A proline sat at the heart of this site, on a helical surface edged with acidic side chains. It belonged to our target, a stress-response A/B barrel domain-containing protein from Actinomycetes.

Here was the target's sequence: MIRNVVVGVAKDGVTAEQVEEALQALRDLRVEGLEFDLLAGQDRGLRPGNASYCLTVDFPDDEAYRVYDADPEHNRIRQELFAPISTEIRRIQFALPDHH

And here was the starting design, a minibinder of 93 residues: ESSLEKLFKKYFKKYNLKRYYRYFIYYYNVYKKNGYFTESALFALKFLYALAKAPPAKGPKAAKIKKRIVAGFAALLALAKKKGKKKDKDDDA

Co-folded model of the target and the binder:
């Protein structure tokens, strides 16, 4: 099992509502033939210098991630809702124990 | 038998021209808009191409569909080899 993590920094003047719209589009996303667990949220402001939003998507294996990454609707959401509101987006995929 | 064949059976189920058309059109429009494929798009296209080739087609109807899908991704990858793909830009979210 792997966890895909995406952390983004919003542009100046981007509202919490705009960020939430983008996150909600990913929560609603369904990819044909793929099961995945997605969690997403906005930063809580508990420390200065934090990013603006984060999402995690868990996949059973690397290939499931690659199917997700190649999906046209996923990519449309990324380009239309996330890229325009973000100054920076960073991502990592790391292994989780399978016994959970 | 291969990991790609297992993946195809699990997530794509069968050769489906309608699903392929969505993928082909999206990536073709990316190329038309930008004049090149980003490294992220190429990564996805190479994966889709390998995935489409991996399972044997069962029967003449599936073989015909497989041939069209594989040819479509091969054509997109051929565009990437032509020209104009220099600046490595990341279009990921």
């Amino acid at each position: 099992m792997i966890r895909n993590v995406v952390v983004g920094v919003a542009k100046d003047g981007v509202t919490a509502e705009q960020v939430e719209e983008a996150l909600q589009a990913l929560r609603d996303l369904r990819v044909e033939g793929l099961e995945f667990d997605l969690l997403a949220g906005q930063d809580r402001g508990l420390r200065p210098g934090n990013a603006s939003y984060c999402l995690t998507v868990d996949f059973p294996d690397d290939e499931a991630y690659r199917v997700y990454d190649a999906d046209p609707e996923h990519n449309r959401i990324r380009q239309e809702l996330f890229a325009p509101i973000s100054t920076e987006i960073r991502r990592i995929q790391f292994a989780l124990p399978d016994h959970h | 038998e291969s990991s790609l064949e297992k993946l195809f059976k699990k997530y794509f189920k069968k050769y489906n021209l309608k699903r392929y058309y969505r993928y082909f059109i999206y990536y073709y429009n990316v190329y038309k808009k930008n004049g090149y494929f980003t490294e992220s798009a190429l990564f996805a296209l190479k994966f889709l191409y390998a995935l489409a080739k991996a399972p044997p087609a069962k029967g003449p109807k599936a073989a015909k569909i497989k041939k069209r899908i594989v040819a479509g991704f091969a054509a997109l990858l051929a565009l990437a080899k032509k020209k104009g793909k220099k600046k490595d830009k990341d279009d990921d979210a």

Every structure, and every gain, loss or lack of change, was a computational estimate rather than a measurement.

The binder's first helix lay against target Glu63 and Val67, its second covered that proline, Pro72, and its third met Arg66 and Ala70. Each mutant was compared with the working design, the best sequence up to that point.

The first mutant combined F43R, F47P and L48A, and the predicted effect was strongly negative. These third-helix residues had rested on target Arg66, Val67 and Ala70, and no reliable pose remained. Proline may have distorted the helix, arginine may have repelled Arg66, and alanine offered less surface, but their shares could not be separated.

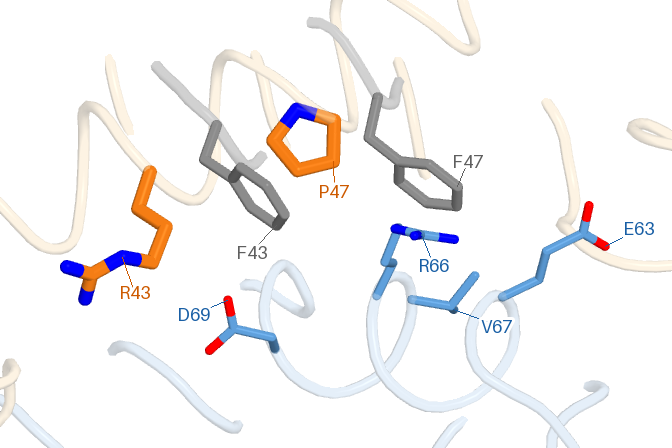
F47P and F43R are shown with target Glu63, Arg66, Val67 and Asp69, with old side chains gray, new ones orange and target residues blue. The close-ups each come from a single predicted structure, whose polar contacts are dashed; the text goes by what most predictions agree on, which may be fewer bonds.

F47L, K64P, D90K and D91K together were heavily disfavored by the calculation. Binder Phe47 had covered target Arg66 and Val67, while Asp90 in the tail had paired with target Arg91. With no dependable pose, the lost ring, the reversed charges and a proline in the fourth helix were all suspects.

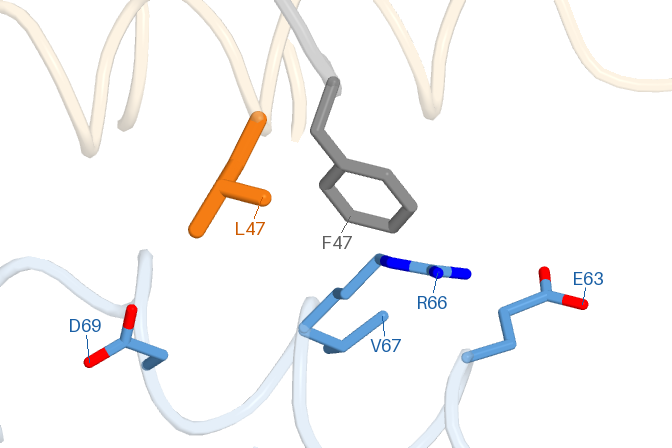
F47L appears beside target Glu63, Arg66, Val67 and Asp69.

For L17P, R19M and F43E, the predicted effect was negative. Binder Arg19 had held target Glu32 by a salt bridge and a hydrogen bond to its backbone, neither of which methionine's side chain could supply. The mutant also put proline in a helix and gave up the ring on target Arg66, and its placement was uncertain.

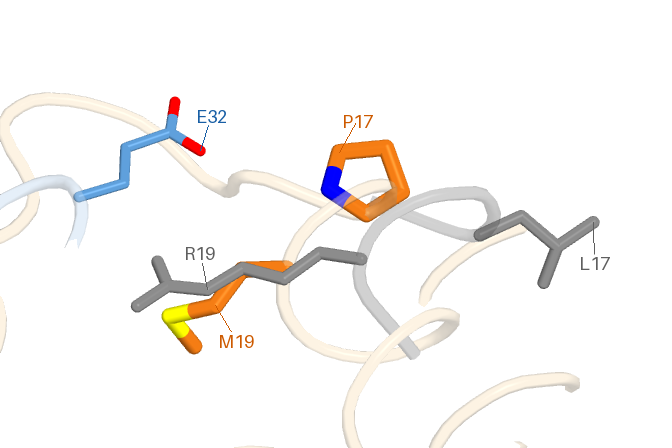
R19M and L17P are drawn with target Glu32.

Next came K10I, Y26L and A44S, which the calculation strongly disfavored. Binder Tyr26 had leaned on target Pro72 and Asn75, and Ala44 on target Ala70, whereas Lys10 had only grazed the surface. No convincing complex emerged, perhaps because leucine fitted differently or serine was too polar for an alanine-to-alanine contact.

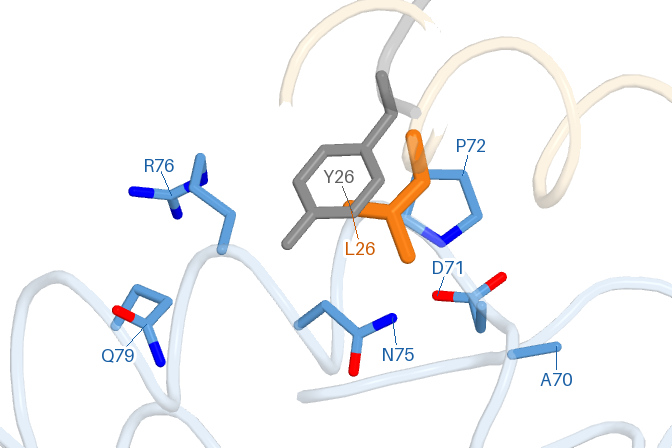
Y26L is laid onto the earlier pose, near target Pro72, Asn75 and Gln79.

Y26L returned with D91R and A93L, and the predicted effect was again strongly negative. Besides replacing the ring on target Pro72, this enlarged binder Ala93, which had nestled against target Arg78 and Phe82. The pose was unreliable. Two losses cast suspicion on Leu26, although neither tested it alone.

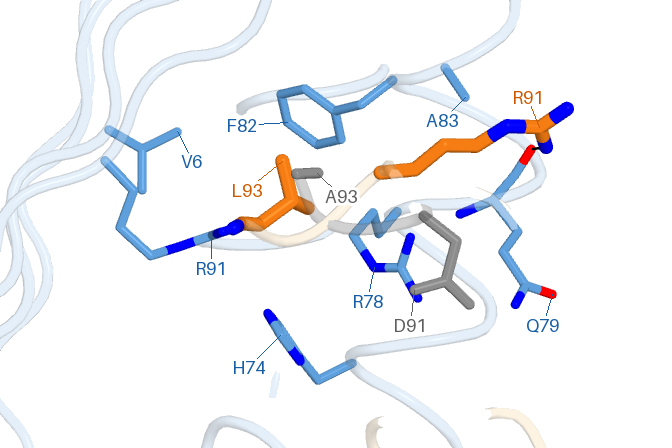
A93L and D91R appear with target Arg78, Gln79, Phe82 and Arg91.

The pair V30L and F43D was favored by the calculation. Binder Leu30 just reached target Gln79, where valine had made no lasting contact. Asp43 gave up phenylalanine's packing on target Arg66 and found no steady partner. The contacts did little to explain the gain, but both mutations entered the working design.

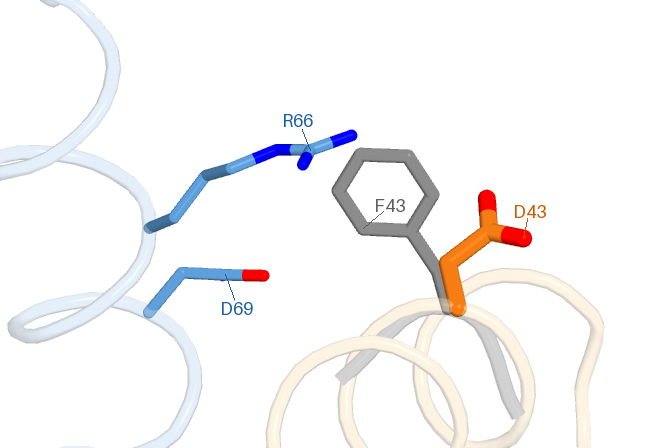
F43D is shown with target Arg66 and Asp69.

Y23I, Y26T and F47E had a large negative predicted effect. The binder's tyrosines had surrounded target Pro72, with Tyr26 now also hydrogen-bonding to target Gln79, and Phe47 had covered target Arg66 and Val67. Removing so much aromatic surface, and bringing a charge toward a valine, probably explained why the binder could not be placed.

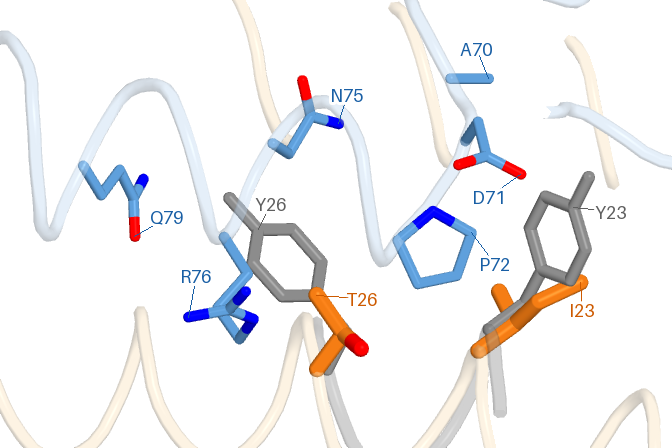
Y26T and Y23I are overlaid on the earlier pose, by target Ala70, Asp71, Pro72 and Asn75.

With Y26Q, Y27M and A93Y, the predicted effect was positive. The pose shifted: binder Gln26 and Met27 both lay on target Pro72, without the former tyrosines' hydrogen bonds, and Tyr93 met target Ile89. Binder Leu30 gained target Arg76, while Phe47 left target Val67 and Leu48 left target Ala70. No single mutation could claim the credit, and all three joined the working design.

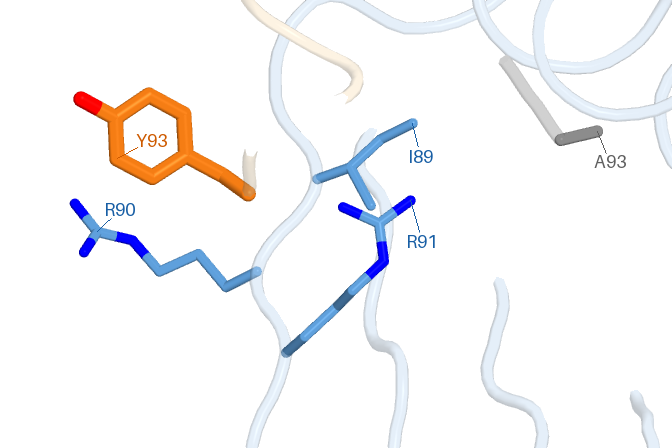
A93Y appears with target Ile89, Arg90 and Arg91, the old binder laid onto the new pose.

The calculation strongly disfavored F12M, L48V, D91E and D92L. Binder Met12 lost phenylalanine's contact with target Val67, and Val48 merely brushed target Ala70, where leucine had rested on Pro72. The two tail positions were scarcely engaged before or after, so thinner hydrophobic packing seemed the likelier cause.

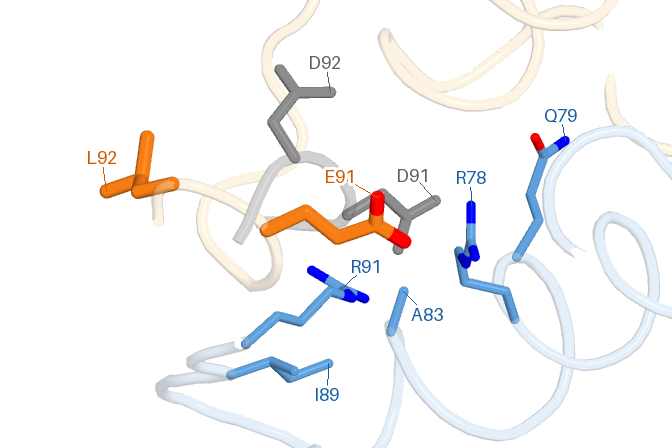
D91E and D92L are drawn with target Arg78, Gln79, Ile89 and Arg91.

R19D with Y93V gave a negative predicted effect. Binder Val93 still touched target Ile89 and added Arg78, though the backbone bond to target Arg91 was gone. Asp19 put a negative charge beside target Glu32, and turning a salt bridge into a repulsion plausibly mattered more.

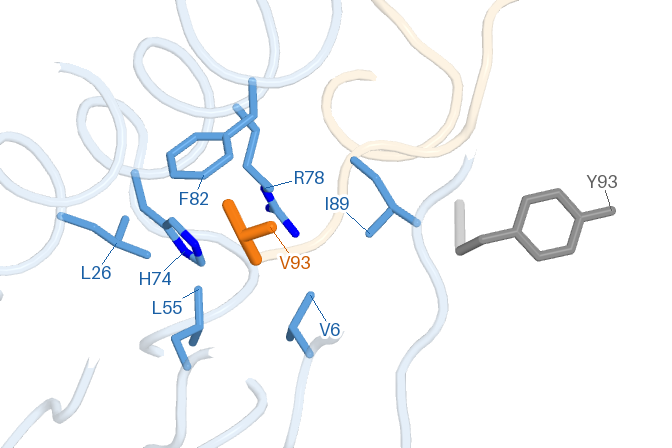
Y93V appears among target Arg78, Phe82 and Ile89, with the old binder superimposed on the new pose.

Q26Y, A41M and Y93A were sharply disfavored by the calculation. Binder Gln26 had sat on target Pro72, Ala41 had skimmed target Asn75 and Gln79, and Tyr93 had met target Ile89. The larger side chains might have crowded the shifted interface, but there was no trustworthy pose to check.

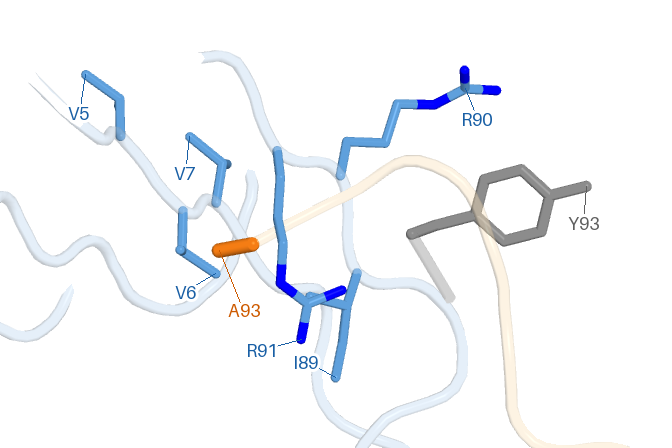
Y93A is placed on the earlier pose, near target Ile89, Arg90 and Arg91.

The predicted effect of R19M, N34K, D91A and Y93V was negative. Binder Met19 hardly reached target Glu32, while position 34 traded a hydrogen bond to target Glu80 for one to the backbone of Gln79. The binder's last residue moved to target Thr87. Losing arginine's polar contacts was again a reasonable explanation.

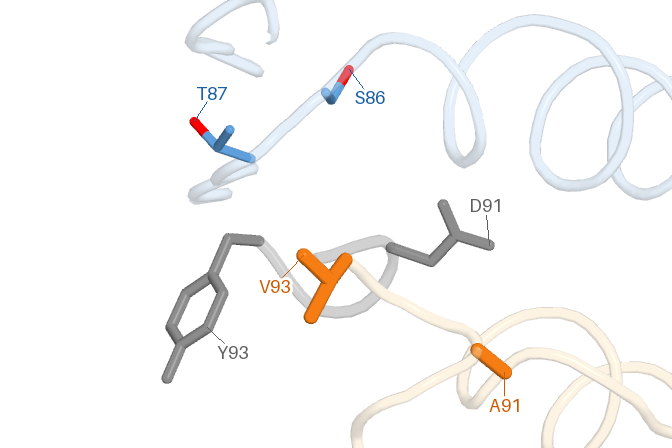
Y93V and D91A are shown by target Ser86 and Thr87, the old binder laid onto the new pose.

Then came L7A, Q26Y and Y93A, with a strongly negative predicted effect. Binder Leu7 had spanned target Glu63 and Val67, and the other mutations altered residues touching target Pro72 and Ile89. The complex was too uncertain to show which mattered.

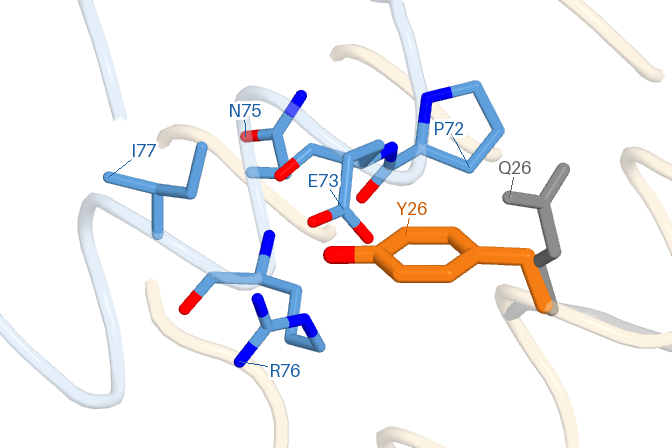
Q26Y is overlaid on the earlier pose, beside target Pro72, Glu73, Asn75 and Arg76.

L7A, M27Y, A41M and Y93A were favored by the calculation, giving a new working design. Binder Tyr27 stayed on target Pro72 and recovered hydrogen bonds to Asn75 and the backbone of Ala70. Binder Met41 settled against target Gln79, which also gained hydrogen bonds from binder Asn34 and Thr38. Ala7 kept target Glu63, and Ala93 disengaged. Notice that L7A, A41M and Y93A had all appeared in losing mutants with Q26Y. That suggested Tyr26 had been the burden there, or that Tyr27 compensated here.

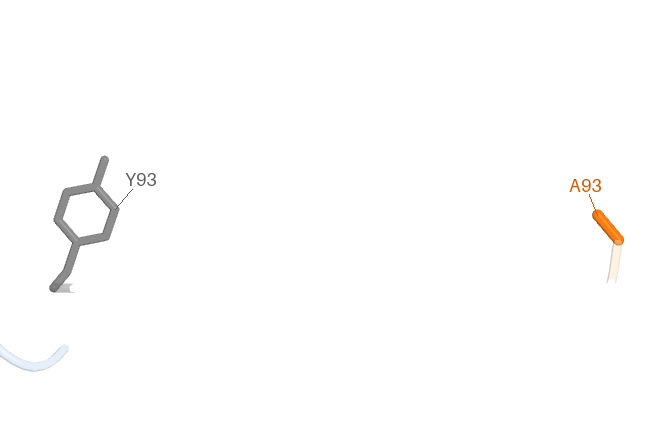
Y93A is shown with the old binder on the new pose and no target residue close enough to draw.

For Y27L and L48Y, the predicted effect was large and negative. Leucine at binder position 27 had no hydroxyl for target Ala70 and Asn75, and tyrosine may have been too bulky where Leu48 had again been touching Ala70. No credible pose was found.

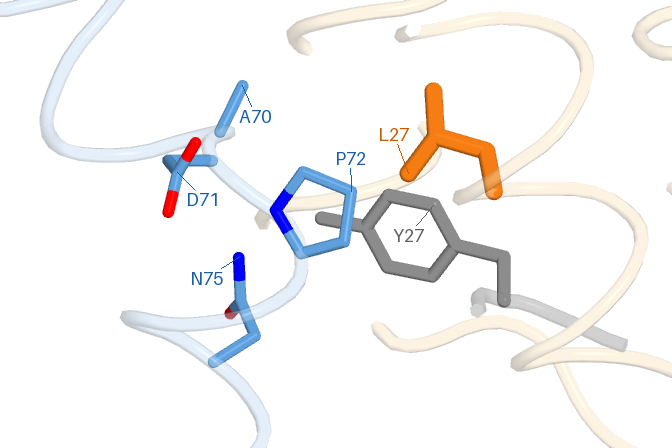
Y27L appears with target Ala70, Asp71, Pro72 and Asn75.

The calculation heavily disfavored R19Y, M41A and A44V. These removed the charge facing target Glu32, shortened the side chain on Gln79 and added a branched one against Ala70. Any of them could have accounted for the uncertain placement that followed.

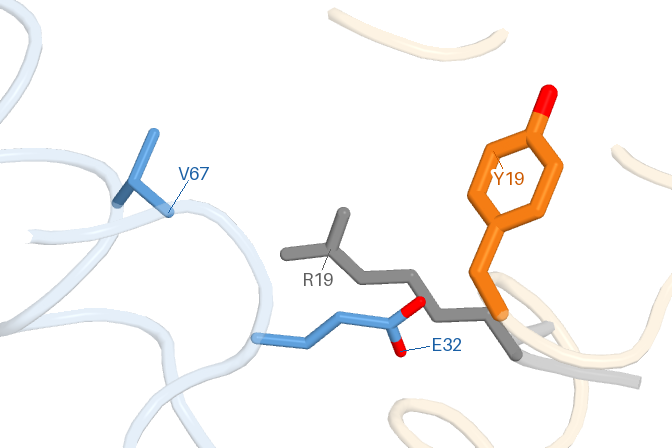
R19Y is laid onto the earlier pose, with target Glu32 and Val67.

K6R, R22H, Y27W and S40Q had a strongly negative predicted effect. Binder Lys6 and Arg22 had formed salt bridges with target Glu63 and Glu32, and Ser40 had hydrogen-bonded to target Arg78. Tryptophan probably could not reproduce the bonding geometry of binder Tyr27, though without a reliable pose that remained a guess.

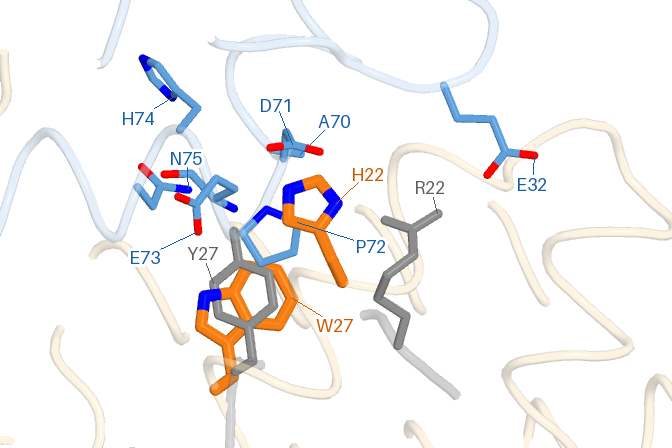
Y27W and R22H are set on the earlier pose, near target Glu32, Ala70, Pro72 and Asn75.

A7K, K10R, R19N and Y23F were strongly disfavored by the calculation. The original binder residues had engaged target Glu63, Asp61, Glu32 and Asp71, respectively, and the mutant had no well-defined pose. Phenylalanine lacked the hydroxyl that had bonded to Asp71, and asparagine lacked arginine's charge and reach. An extra lysine apparently did not make up the difference.

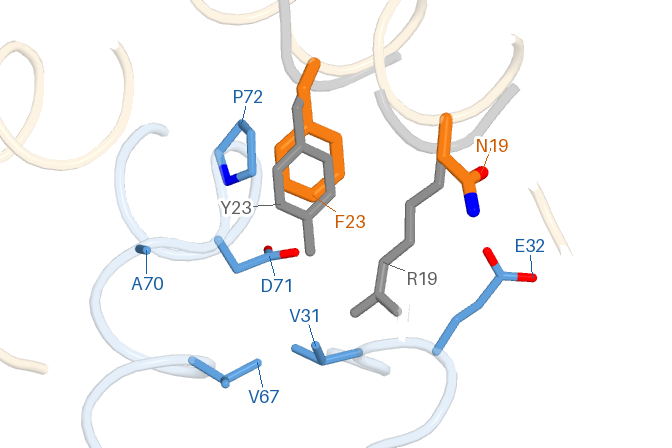
Y23F and R19N are drawn with target Glu32, Val67, Asp71 and Pro72.

With R19K, Q26Y and R68A, the predicted effect was strongly negative. Binder Lys19 kept the charge yet only grazed target Glu32, and binder Arg22 switched from Glu32 to target Asp71. Tyr26 added contacts with target Asn75 and Gln79, while position 68 stayed out of the interface. Those additions may have been outweighed by the loosened hold on Glu32.

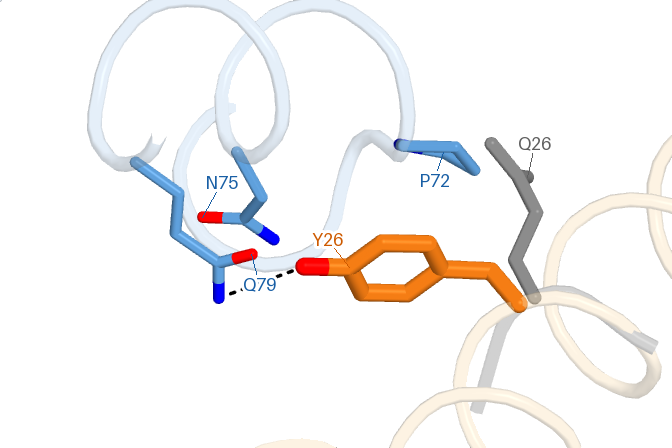
Q26Y appears with target Pro72, Asn75 and Gln79, the old binder laid onto the new pose.

The best design overall therefore carried L7A, Y26Q, V30L, A41M and F43D. The calculation strongly favored it over the start, and its interface was predicted with confidence.

Its sequence was: ESSLEKAFKKYFKKYNLKRYYRYFIQYYNLYKKNGYFTESMLDALKFLYALAKAPPAKGPKAAKIKKRIVAGFAALLALAKKKGKKKDKDDDA

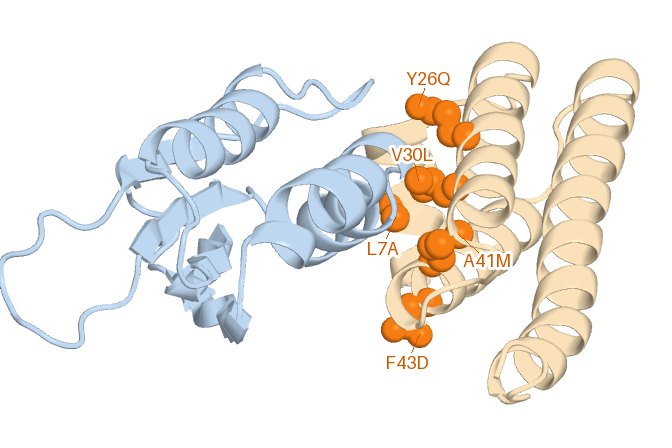
The whole final complex shows the target in pale blue, the binder in pale orange and side chains differing from the start as orange spheres.

So what did this target want? Since mutations always came in groups, each preference was an inference. At the center, the predictions favored binder Tyr23 and Tyr27, with rings on target Pro72 and hydrogen bonds to Asp71, Asn75 and the Ala70 backbone. Beside them they favored glutamine at binder position 26, and leucine at 30 and methionine at 41 to lie along target Arg76 and Gln79. For target Glu32 they favored arginine at binder position 19, as every mutant replacing it fell behind, even with lysine.

Over target Val67 and Ala70, the favored binder surface was largely nonpolar: aromatic Tyr11, Phe12 and Phe47, small Ala44 and medium-sized Leu48. At the rim, binder Lys6, Lys10 and Lys33 paired with target Glu63, Asp61 and Glu80, while tail contacts appeared dispensable. The predictions argued against prolines within the helices, an acid facing target Glu32, and resizing or adding polarity to the side chains at binder positions 44, 47 and 48.